User: The target is a PD(D/E)XK endonuclease domain-containing protein from Alphaproteobacteria, possibly just one domain of it: MKYYNRGIVAHLTAAIDLLDDDHLLFENIQGQGPIDIVRINIKTGEVELYDVKCDDDKRHRKRYSSEIQKKLGVKNYYVNLHKRTKRVEGKVEKL

The starting antibody Fv is: VH: QVQLKQSDAELVKPGASVKISCKASGYLFEYQFIHWVKQKPEQGLDWIGYIILILDEIKYNEKFKDKVTLTADKSSSTASMHLNSLTSEDSAVYFCKRLINSRFYWGQGTTLTVSS VL: DILMTQSHKFMSTSVGDRVSITCKASQDVESYVAWYQQKPGRSPKVLIYSASKRHTGVPDRFTGSGSGTDFTLTISNVQSEDLTDYFCQQYYNLRSTFGVGTKLELK

Here is the predicted structure of the unmutated complex.
């Protein structure tokens, strides 16, 4: 896969994982800004904010959120496309 | 920042109408459920209703449906609650609130006093 | 509507004591319960969300427990600043409902 499409594929992978019957997603696939996915729980009214990053190497990476991402409480959703894993809030899981 | 700032306290006469506003700073105003809650002294909190622009949806507690009209304006990031035909029973503190990433945000409250 | 019942409007305690405030939901709300502290003239301050999770900056003497219909806020080592009002809220659905509150007073 060409590297300029990895971000888009990571985003779509995260969106599929985050979608279920209780949630709506609003997506900023190729746009700009601190938030890639807005996830709305239509049962409880909770809004979750995600920034999706491709983490497609075998090393752990720490990344610092921007100041606005920290203030908004944006969650980093890391996707490793080779391993088919996600890392959210430090927890690694299979996709 | 993600904060809710409400309009100042109001002193109004019976039979009048009033508008209480709630300005949400930051991103995402249209994606949020903005709830309104009434609190009288020595009484519990009453949920009034919510508005959410992205879903084009407004819901009212049946108790308040003839008293309250909720509106919201994306360009100013402001939700408003209109109360009509005011009586002394409407004297209370009114809050707006929202829930983002398990963080509960409340406005500072707007005290409404209805007095002749 | 889902009723949230706090059985005690007032509870007496002493500084240093352990007190538990209960809240019962009229139907299963899973763990979608929050606990609030409210001082006179102030907005409610969230202490606990998801029944048992402390909100940011809340001292560890505040703990929440329960699921389904029975929920408890426990305050260990009560401080003088804790002598105020506490209420629960369900957020299982968008039509939020609240307990009437429990005022914690000095014995």
């Amino acid at each position: 896969m060409k590297y300029y499409n990895r971000g888009i594929v990571a985003h779509l992978t995260a969106a599929i994982d985050l979608l279920d019957d209780d949630h709506l997603l609003f997506e900023n696939i190729q746009g700009q800004g601190p938030i890639d996915i807005v996830r709305i729980n239509i049962k409880t009214g909770e809004v979750e904010l995600y920034d999706v990053k491709c983490d497609d190497d075998k090393r752990h990476r720490k990344r610092y959120s921007s100041e606005i991402q920290k203030k908004l409480g944006v969650k980093n959703y890391y996707v490793n496309l080779h391993k088919r894993t996600k890392r959210v809030e430090g927890k690694v899981e299979k996709l | 920042q993600v904060q809710l700032k409400q309009s100042d306290a109001e002193l109004v006469k019976p039979g009048a109408s009033v508008k209480i506003s709630c300005k949400a700073s930051g991103y995402l105003f249209e994606y949020q459920f903005i709830h309104w809650v009434k609190q009288k002294p020595e009484q519990g909190l009453d949920w009034i209703g919510y508005i959410i622009l992205i879903l084009d949806e407004i819901k009212y507690n049946e108790k308040f449906k003839d008293k309250v009209t909720l509106t919201a304006d994306k360009s100013s990031s402001t939700a408003s609650m209109h109360l009509n035909s005011l009586t002394s029973e409407d004297s209370a503190v009114y809050f707006c609130k929202r829930l983002i990433n398990s963080r509960f945000y409340w406005g500072q409250g707007t005290t409404l006093t209805v007095s002749s | 509507d889902i009723l949230m019942t706090q059985s005690h409007k007032f509870m007496s305690t002493s500084v240093g004591d352990r007190v538990s405030i209960t809240c019962k939901a009229s139907q299963d709300v899973e763990s979608y319960v929050a606990w609030y502290q409210q001082k006179p003239g102030r907005s409610p301050k969230v202490l606990i969300y998801s029944a048992s999770k402390r909100h940011t900056g809340v001292p560890d003497r505040f703990t929440g427990s329960g699921s389904g219909t029975d929920f408890t806020l426990t305050i260990s080592n009560v401080q003088s600043e804790d002598l105020t009002d506490y209420f629960c809220q369900q957020y299982y659905n968008l039509r939020s409902t609240f307990g009437v509150g429990t005022k914690l007073e000095l014995k």

Where does it sit?

Reply: Its heavy chain (HC) covers a hydrophobic strand surface including target L24, F26, V38, I40 and L49, with CDR-H3 pairing backbone to backbone with V47. The light chain (LC) meets the target's loop at K43 and T44. Numbering is sequential along each chain. All structures and binding changes here are computed by a model, not measured.

User: What happens with HC L28A, I54L and I100R plus LC Y91M?

Reply: HC L28 rests on target I35 and L49, I54 on F26 and I100 on L49, while LC Y91 grazes T44. The mutant is a poorer predicted binder, with no reliable pose. Shrinking one hydrophobic neighbour of L49 and charging another may be responsible.

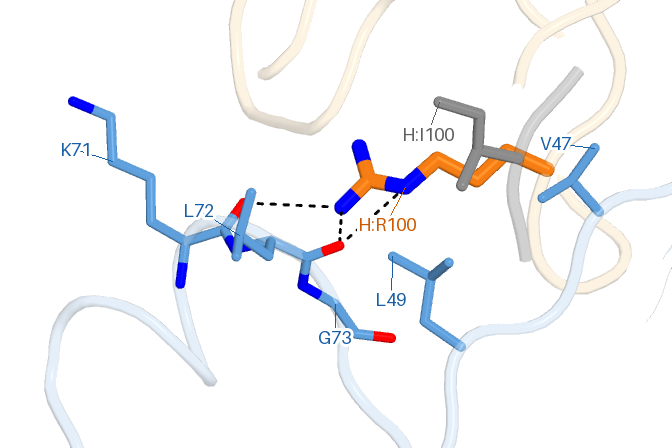
HC I100R near target V47, L49 and L72, with the old side chain gray, the new one orange and target residues blue. Each close-up shows one of several predicted models, with close polar atoms joined by dashes; the text counts only contacts that most of the models share.

User: And HC L55Y, L99M and S102R with LC L94T?

Reply: HC L55 touches target L24, L99 lies against E46 and pairs with V47, and S102 hydrogen-bonds to E46. LC L94 holds K43's backbone and touches T44. This mutant underperforms in silico and cannot be placed confidently. Arginine may not fit where serine meets E46, despite the complementary charge.

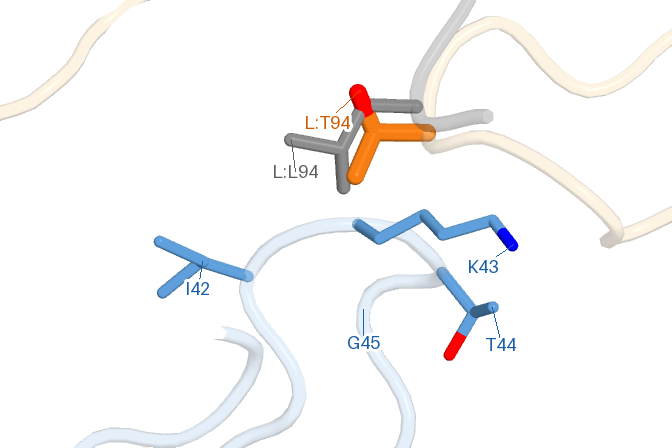
LC L94T beside target I42 through G45.

User: What about HC L99F with LC S96D?

Reply: HC L99 contacts target E46 and V47; LC S96 has no stable partner. Predicted binding is about unchanged, so the start remains the incumbent. F99 adds G45, and LC Y91 and L94 settle against the target's loop, but HC F33 loses I40, perhaps cancelling the gains.

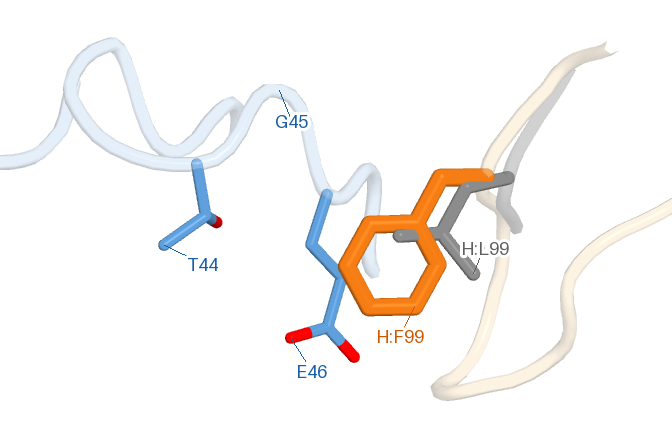
HC L99F beside target T44, G45 and E46.

User: How do HC Y27W, I52W, I100Y and N101V fare?

Reply: Y27 touches target P34 and I68, I52 grazes I40, and I100 meets L49. N101 hydrogen-bonds to the backbones of V47, L49, L72 and G73. The mutant is level in silico and is not kept. W27 gains L72, W52 packs against L24 and I40, and Y100 bonds to L72's backbone. However, V101 keeps only the V47 bond, and HC V2, F33 and L55 lose contacts, suggesting an even trade.

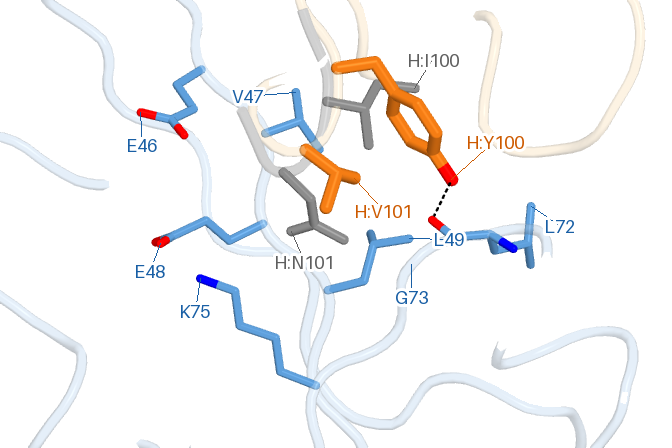
HC N101V and I100Y near target V47, L49, L72 and G73.

User: And HC L99I and R103M with LC Y92G and N93D?

Reply: HC L99 meets target E46 and V47, and R103 skims K70, K71 and G73. LC Y92 leans on K43, which N93 grazes. Predicted binding holds steady, and the incumbent stays. I99 keeps leucine's contacts, M103 has no stable partner, and G92 and D93 only brush the loop. New loop contacts from LC Y32, Y91 and L94 may compensate.

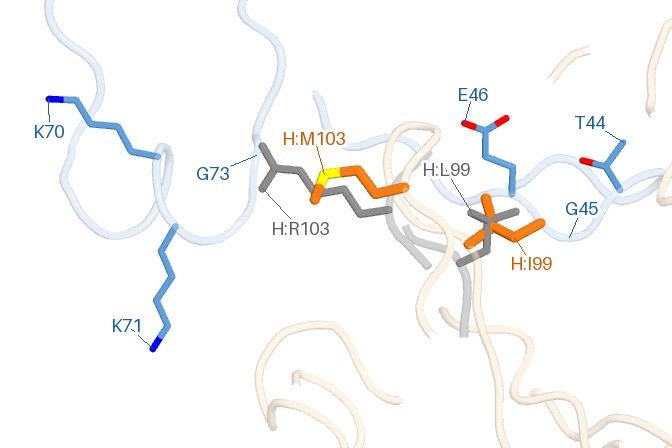
HC L99I and R103M with target G45, E46, K70 and K71.

User: What of HC F33N with LC Y32H, Y91N and Y92D?

Reply: HC F33 covers target I40 and G45. LC Y32 meets T44, Y91 grazes it, and Y92 meets K43. The result is a far poorer predicted binder without a dependable pose. Making so many aromatic positions smaller and more polar probably strips away too much packing.

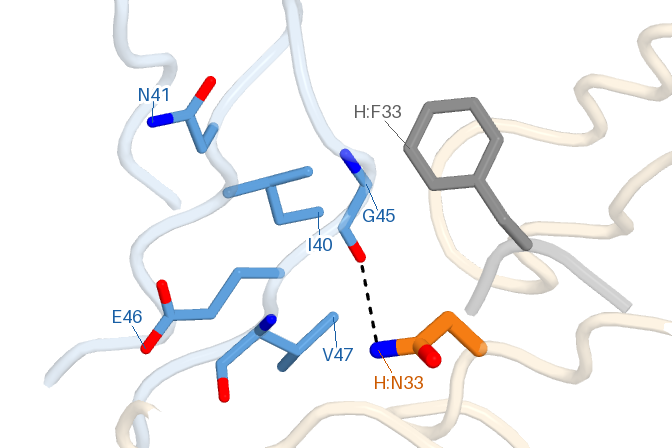
HC F33N near target I40 and G45.

User: And HC Y31S, Q32R and F33E with LC Y32W?

Reply: HC Y31 spans target F26, V38 and I40, Q32 grazes V47, and F33 covers I40 and G45. LC Y32 touches T44. The mutant underperforms badly in silico, and its placement is uncertain. Polar and charged side chains plausibly suit this greasy patch poorly.

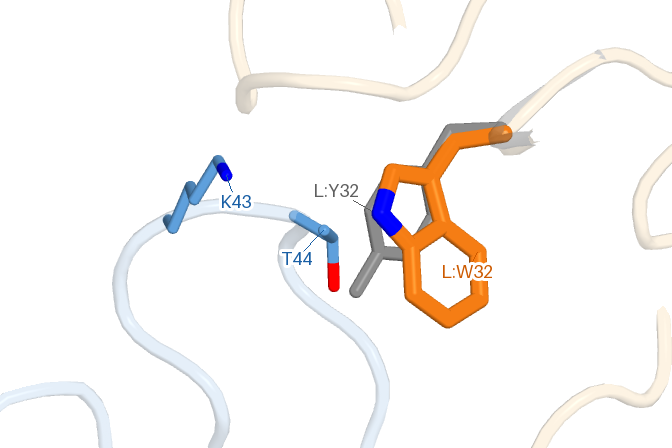
LC Y32W, laid onto the earlier design's pose, beside target K43 and T44.

User: What do HC I54V and LC E30G do?

Reply: HC I54 touches target F26, and LC E30 forms a salt bridge with K43. The mutant is a comparable predicted binder and is not adopted. V54 still reaches F26, while the salt bridge and LC Y92's contact with K43 disappear. That bridge therefore seems dispensable here.

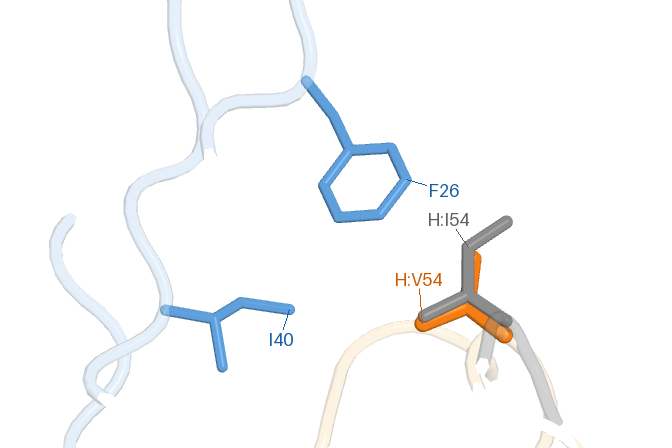
HC I54V near target F26 and I40.

User: And HC L55D with LC Y32L?

Reply: HC L55 sits against target L24, and LC Y32 against T44. This is a much poorer predicted binder, with no trustworthy pose. Aspartate beside a leucine could be costly to desolvate, though the LC mutation may also contribute.

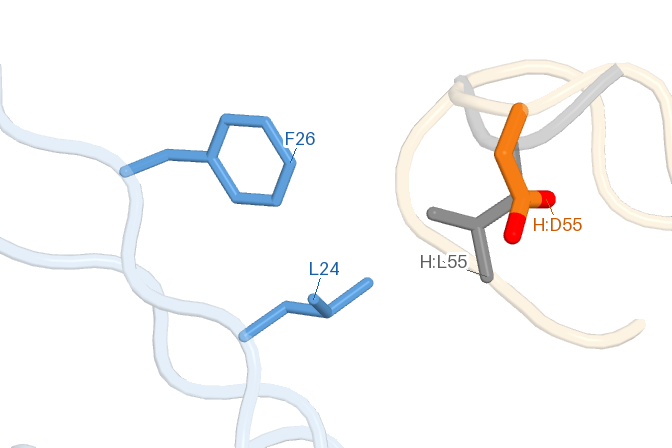
HC L55D near target L24 and F26.

User: How about HC L28V and L99F?

Reply: L28 touches target I35 and L49; L99 meets E46 and V47. The mutant outperforms in silico and becomes the incumbent. V28 keeps only L49, while F99 adds G45 and retains the backbone pairing. A flat ring may suit the surface that glycine leaves open, but L99F gave no gain alongside LC S96D, so it cannot take sole credit.

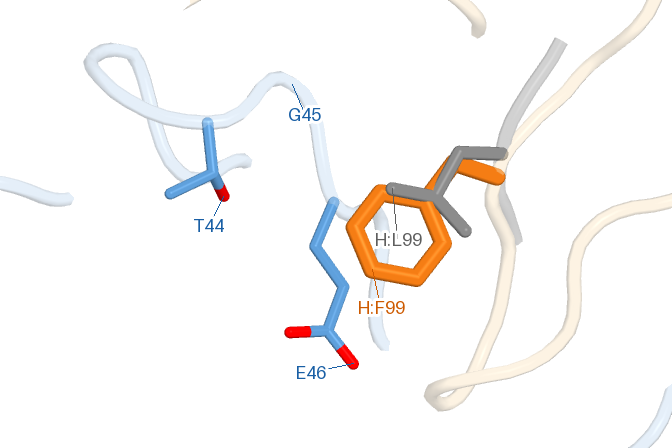
HC L99F with target T44, G45 and E46.

User: What follows from LC Y32G, Y91Q, Y92Q and L94D?

Reply: Y32 and Y91 press on target T44, Y92 skims K43 and T44, and L94 bonds to K43's backbone. The mutant underperforms by a wide margin in silico, leaving no clear pose. These mutations likely remove the nonpolar surface that cradles the target's loop.

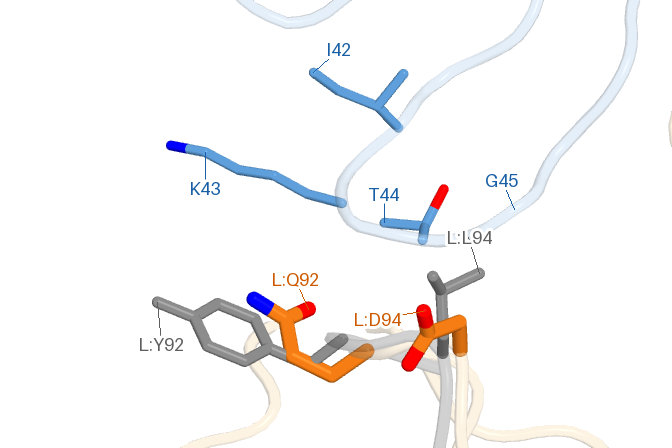
LC L94D and Y92Q beside target I42 through G45.

User: And HC Y27R and N101S with LC Y91F and N93E?

Reply: HC Y27 touches target P34 and L72. N101 bonds to the backbones of V47, L49 and G73 and touches K75. LC Y91 meets T44, and N93 skims the loop. This better predicted binder takes over as the incumbent. R27 keeps P34, S101 bonds to V47, L72 and G73, F91 keeps T44, and E93 grazes K43. These contacts do not clearly explain the gain.

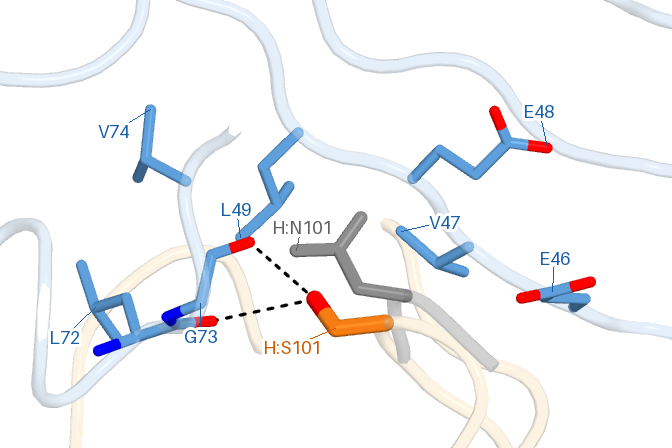
HC N101S near target V47, L72 and G73.

User: What about HC V28I, Y31L and F99D with LC Y32V?

Reply: HC V28 touches target L49, Y31 spans F26, V38 and I40, and F99 lies along T44 through V47. LC Y32 meets T44. The mutant is a far poorer predicted binder with an unresolved pose. Aromatic packing is given up, and D99 would probably repel nearby E46.

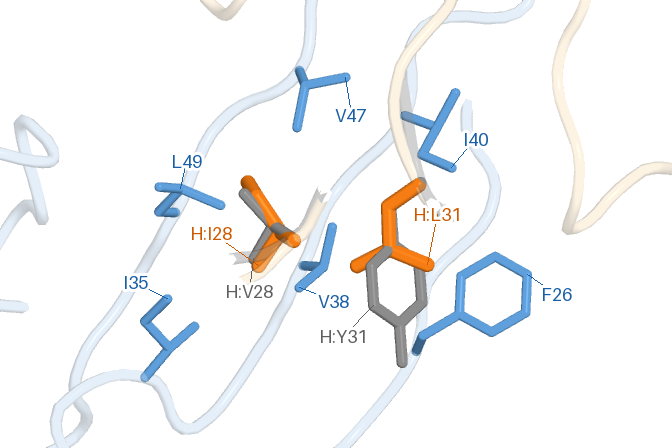
HC Y31L and V28I, laid onto the earlier design's pose, near target F26, V38, I40 and L49.

User: And HC I100F and S101N with LC Y32H and E93N?

Reply: HC I100 touches target V47 and L49, and S101 bonds to V47, L72 and G73. LC Y32 meets T44, and E93 grazes K43. The mutant outperforms in silico, making it the new incumbent. F100 extends to G73, and N101 trades the L72 bond for contact with K75. LC H32 and N93 only brush the loop, but L94 packs against it. HC R27 gains L72 as V2 loses it. Broader packing may account for the improvement, though no mutation is isolated.

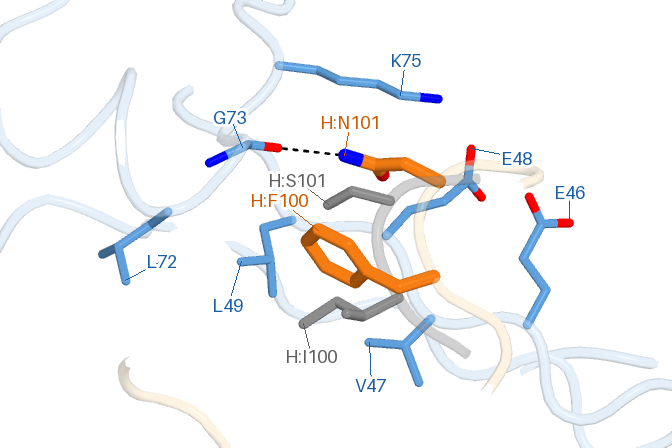
HC S101N and I100F near target V47, L49, G73 and K75.

User: How do HC R27A and F33L fare with LC E30I and Y92F?

Reply: HC R27 touches target L72, and F33 covers I40 and G45. LC E30 salt-bridges K43, which Y92 also touches. The mutant underperforms in silico. A27, L33 and F92 make only glancing contacts, and I30 has no stable partner, so the loss probably reflects thinner packing overall.

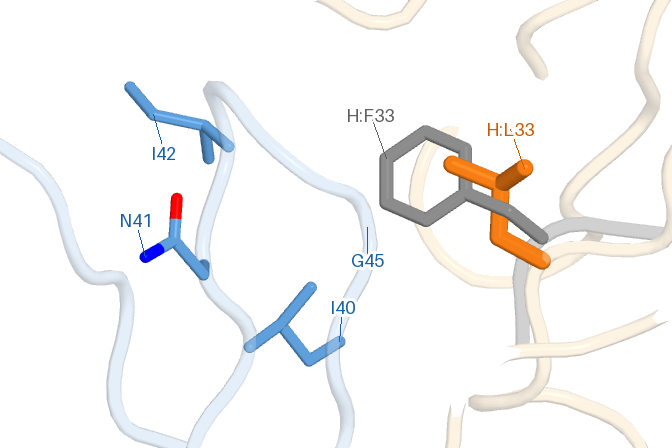
HC F33L near target I40 and G45.

User: And HC Y31V and L55F with LC N93D and L94Q?

Reply: HC Y31 spans target F26, V38 and I40, and L55 meets L24. LC N93 grazes K43, while L94 bonds to its backbone and packs against K43 and T44. This is a poorer predicted binder. F55 adds I42, D93 still grazes K43, and Q94 bonds to I42's backbone and touches T44 and G45. Those gains apparently fail to offset V31 losing F26 and Q94 losing K43.

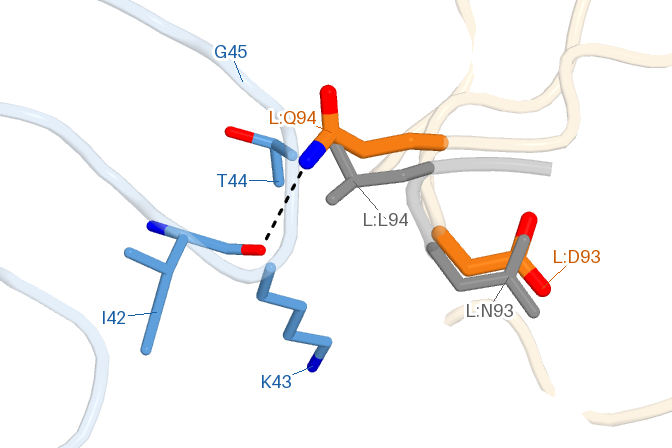
LC L94Q and N93D beside target I42 through G45.

User: What of HC F99V and F100M with LC F91H and Y92D?

Reply: HC F99 lies along target T44 through V47, and F100 covers V47, L49 and G73. LC F91 meets T44, and Y92 meets K43. The mutant underperforms heavily in silico. V99 loses its packing and the V47 pairing, M100 loses G73, and H91 only skims T44. D92 gains a salt bridge with K43 and HC N101 gains backbone bonds, but these evidently cannot replace what is lost.

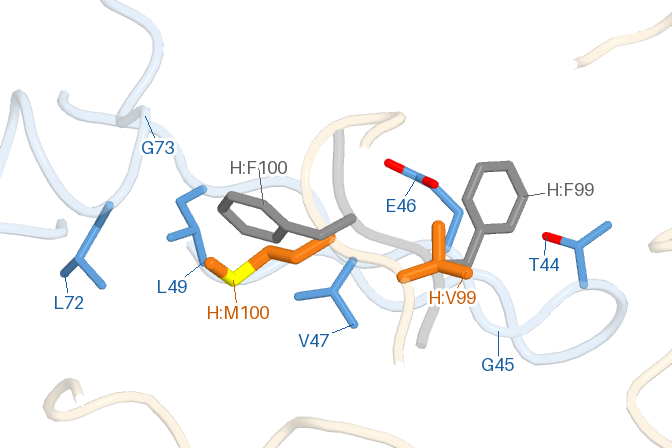
HC F100M and F99V near target G45, E46, V47 and L49.

User: Which design is best overall?

Reply: The incumbent, which differs from the start by HC Y27R, L28V, L99F and I100F plus LC Y32H and Y91F. It is a far better predicted binder than the start, with a moderately confident interface: VH: QVQLKQSDAELVKPGASVKISCKASGRVFEYQFIHWVKQKPEQGLDWIGYIILILDEIKYNEKFKDKVTLTADKSSSTASMHLNSLTSEDSAVYFCKRFFNSRFYWGQGTTLTVSS VL: DILMTQSHKFMSTSVGDRVSITCKASQDVESHVAWYQQKPGRSPKVLIYSASKRHTGVPDRFTGSGSGTDFTLTISNVQSEDLTDYFCQQFYNLRSTFGVGTKLELK

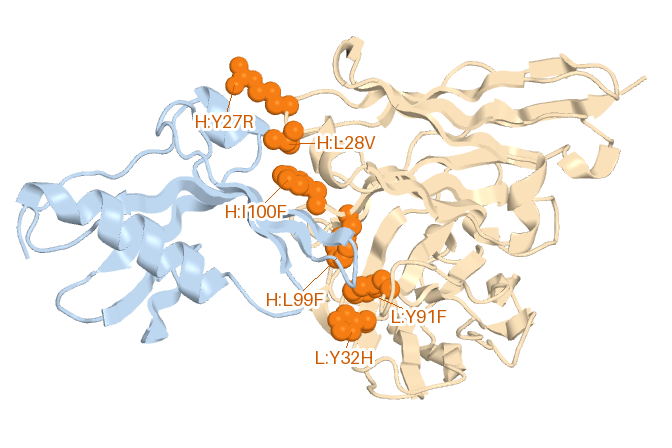
The whole final complex, with the target pale blue, the binder pale orange and side chains that differ from the start as orange spheres.

User: What does this target want from a binder?

Reply: The predictions favor hydrophobic packing around a backbone pairing with target V47. HC 99 and 101 supply that pairing, with phenylalanines at 99 and 100 covering G45 and L49. Asparagine or serine at HC 101 reaches G73's backbone, and S102 bonds to E46. HC Y31 and F33 suit the F26, V38 and I40 patch, flanked by aliphatic residues at HC 28, 54 and 55. At the K43 and T44 loop, the predictions favor an aromatic at LC 91, leucine at 94, and tyrosine or histidine at 32.

They disfavor shrinking the central aromatics, placing charge against the hydrophobic patch, and sacrificing packing for a salt bridge with K43. Because the mutations come in groups, each single-position preference remains an inference.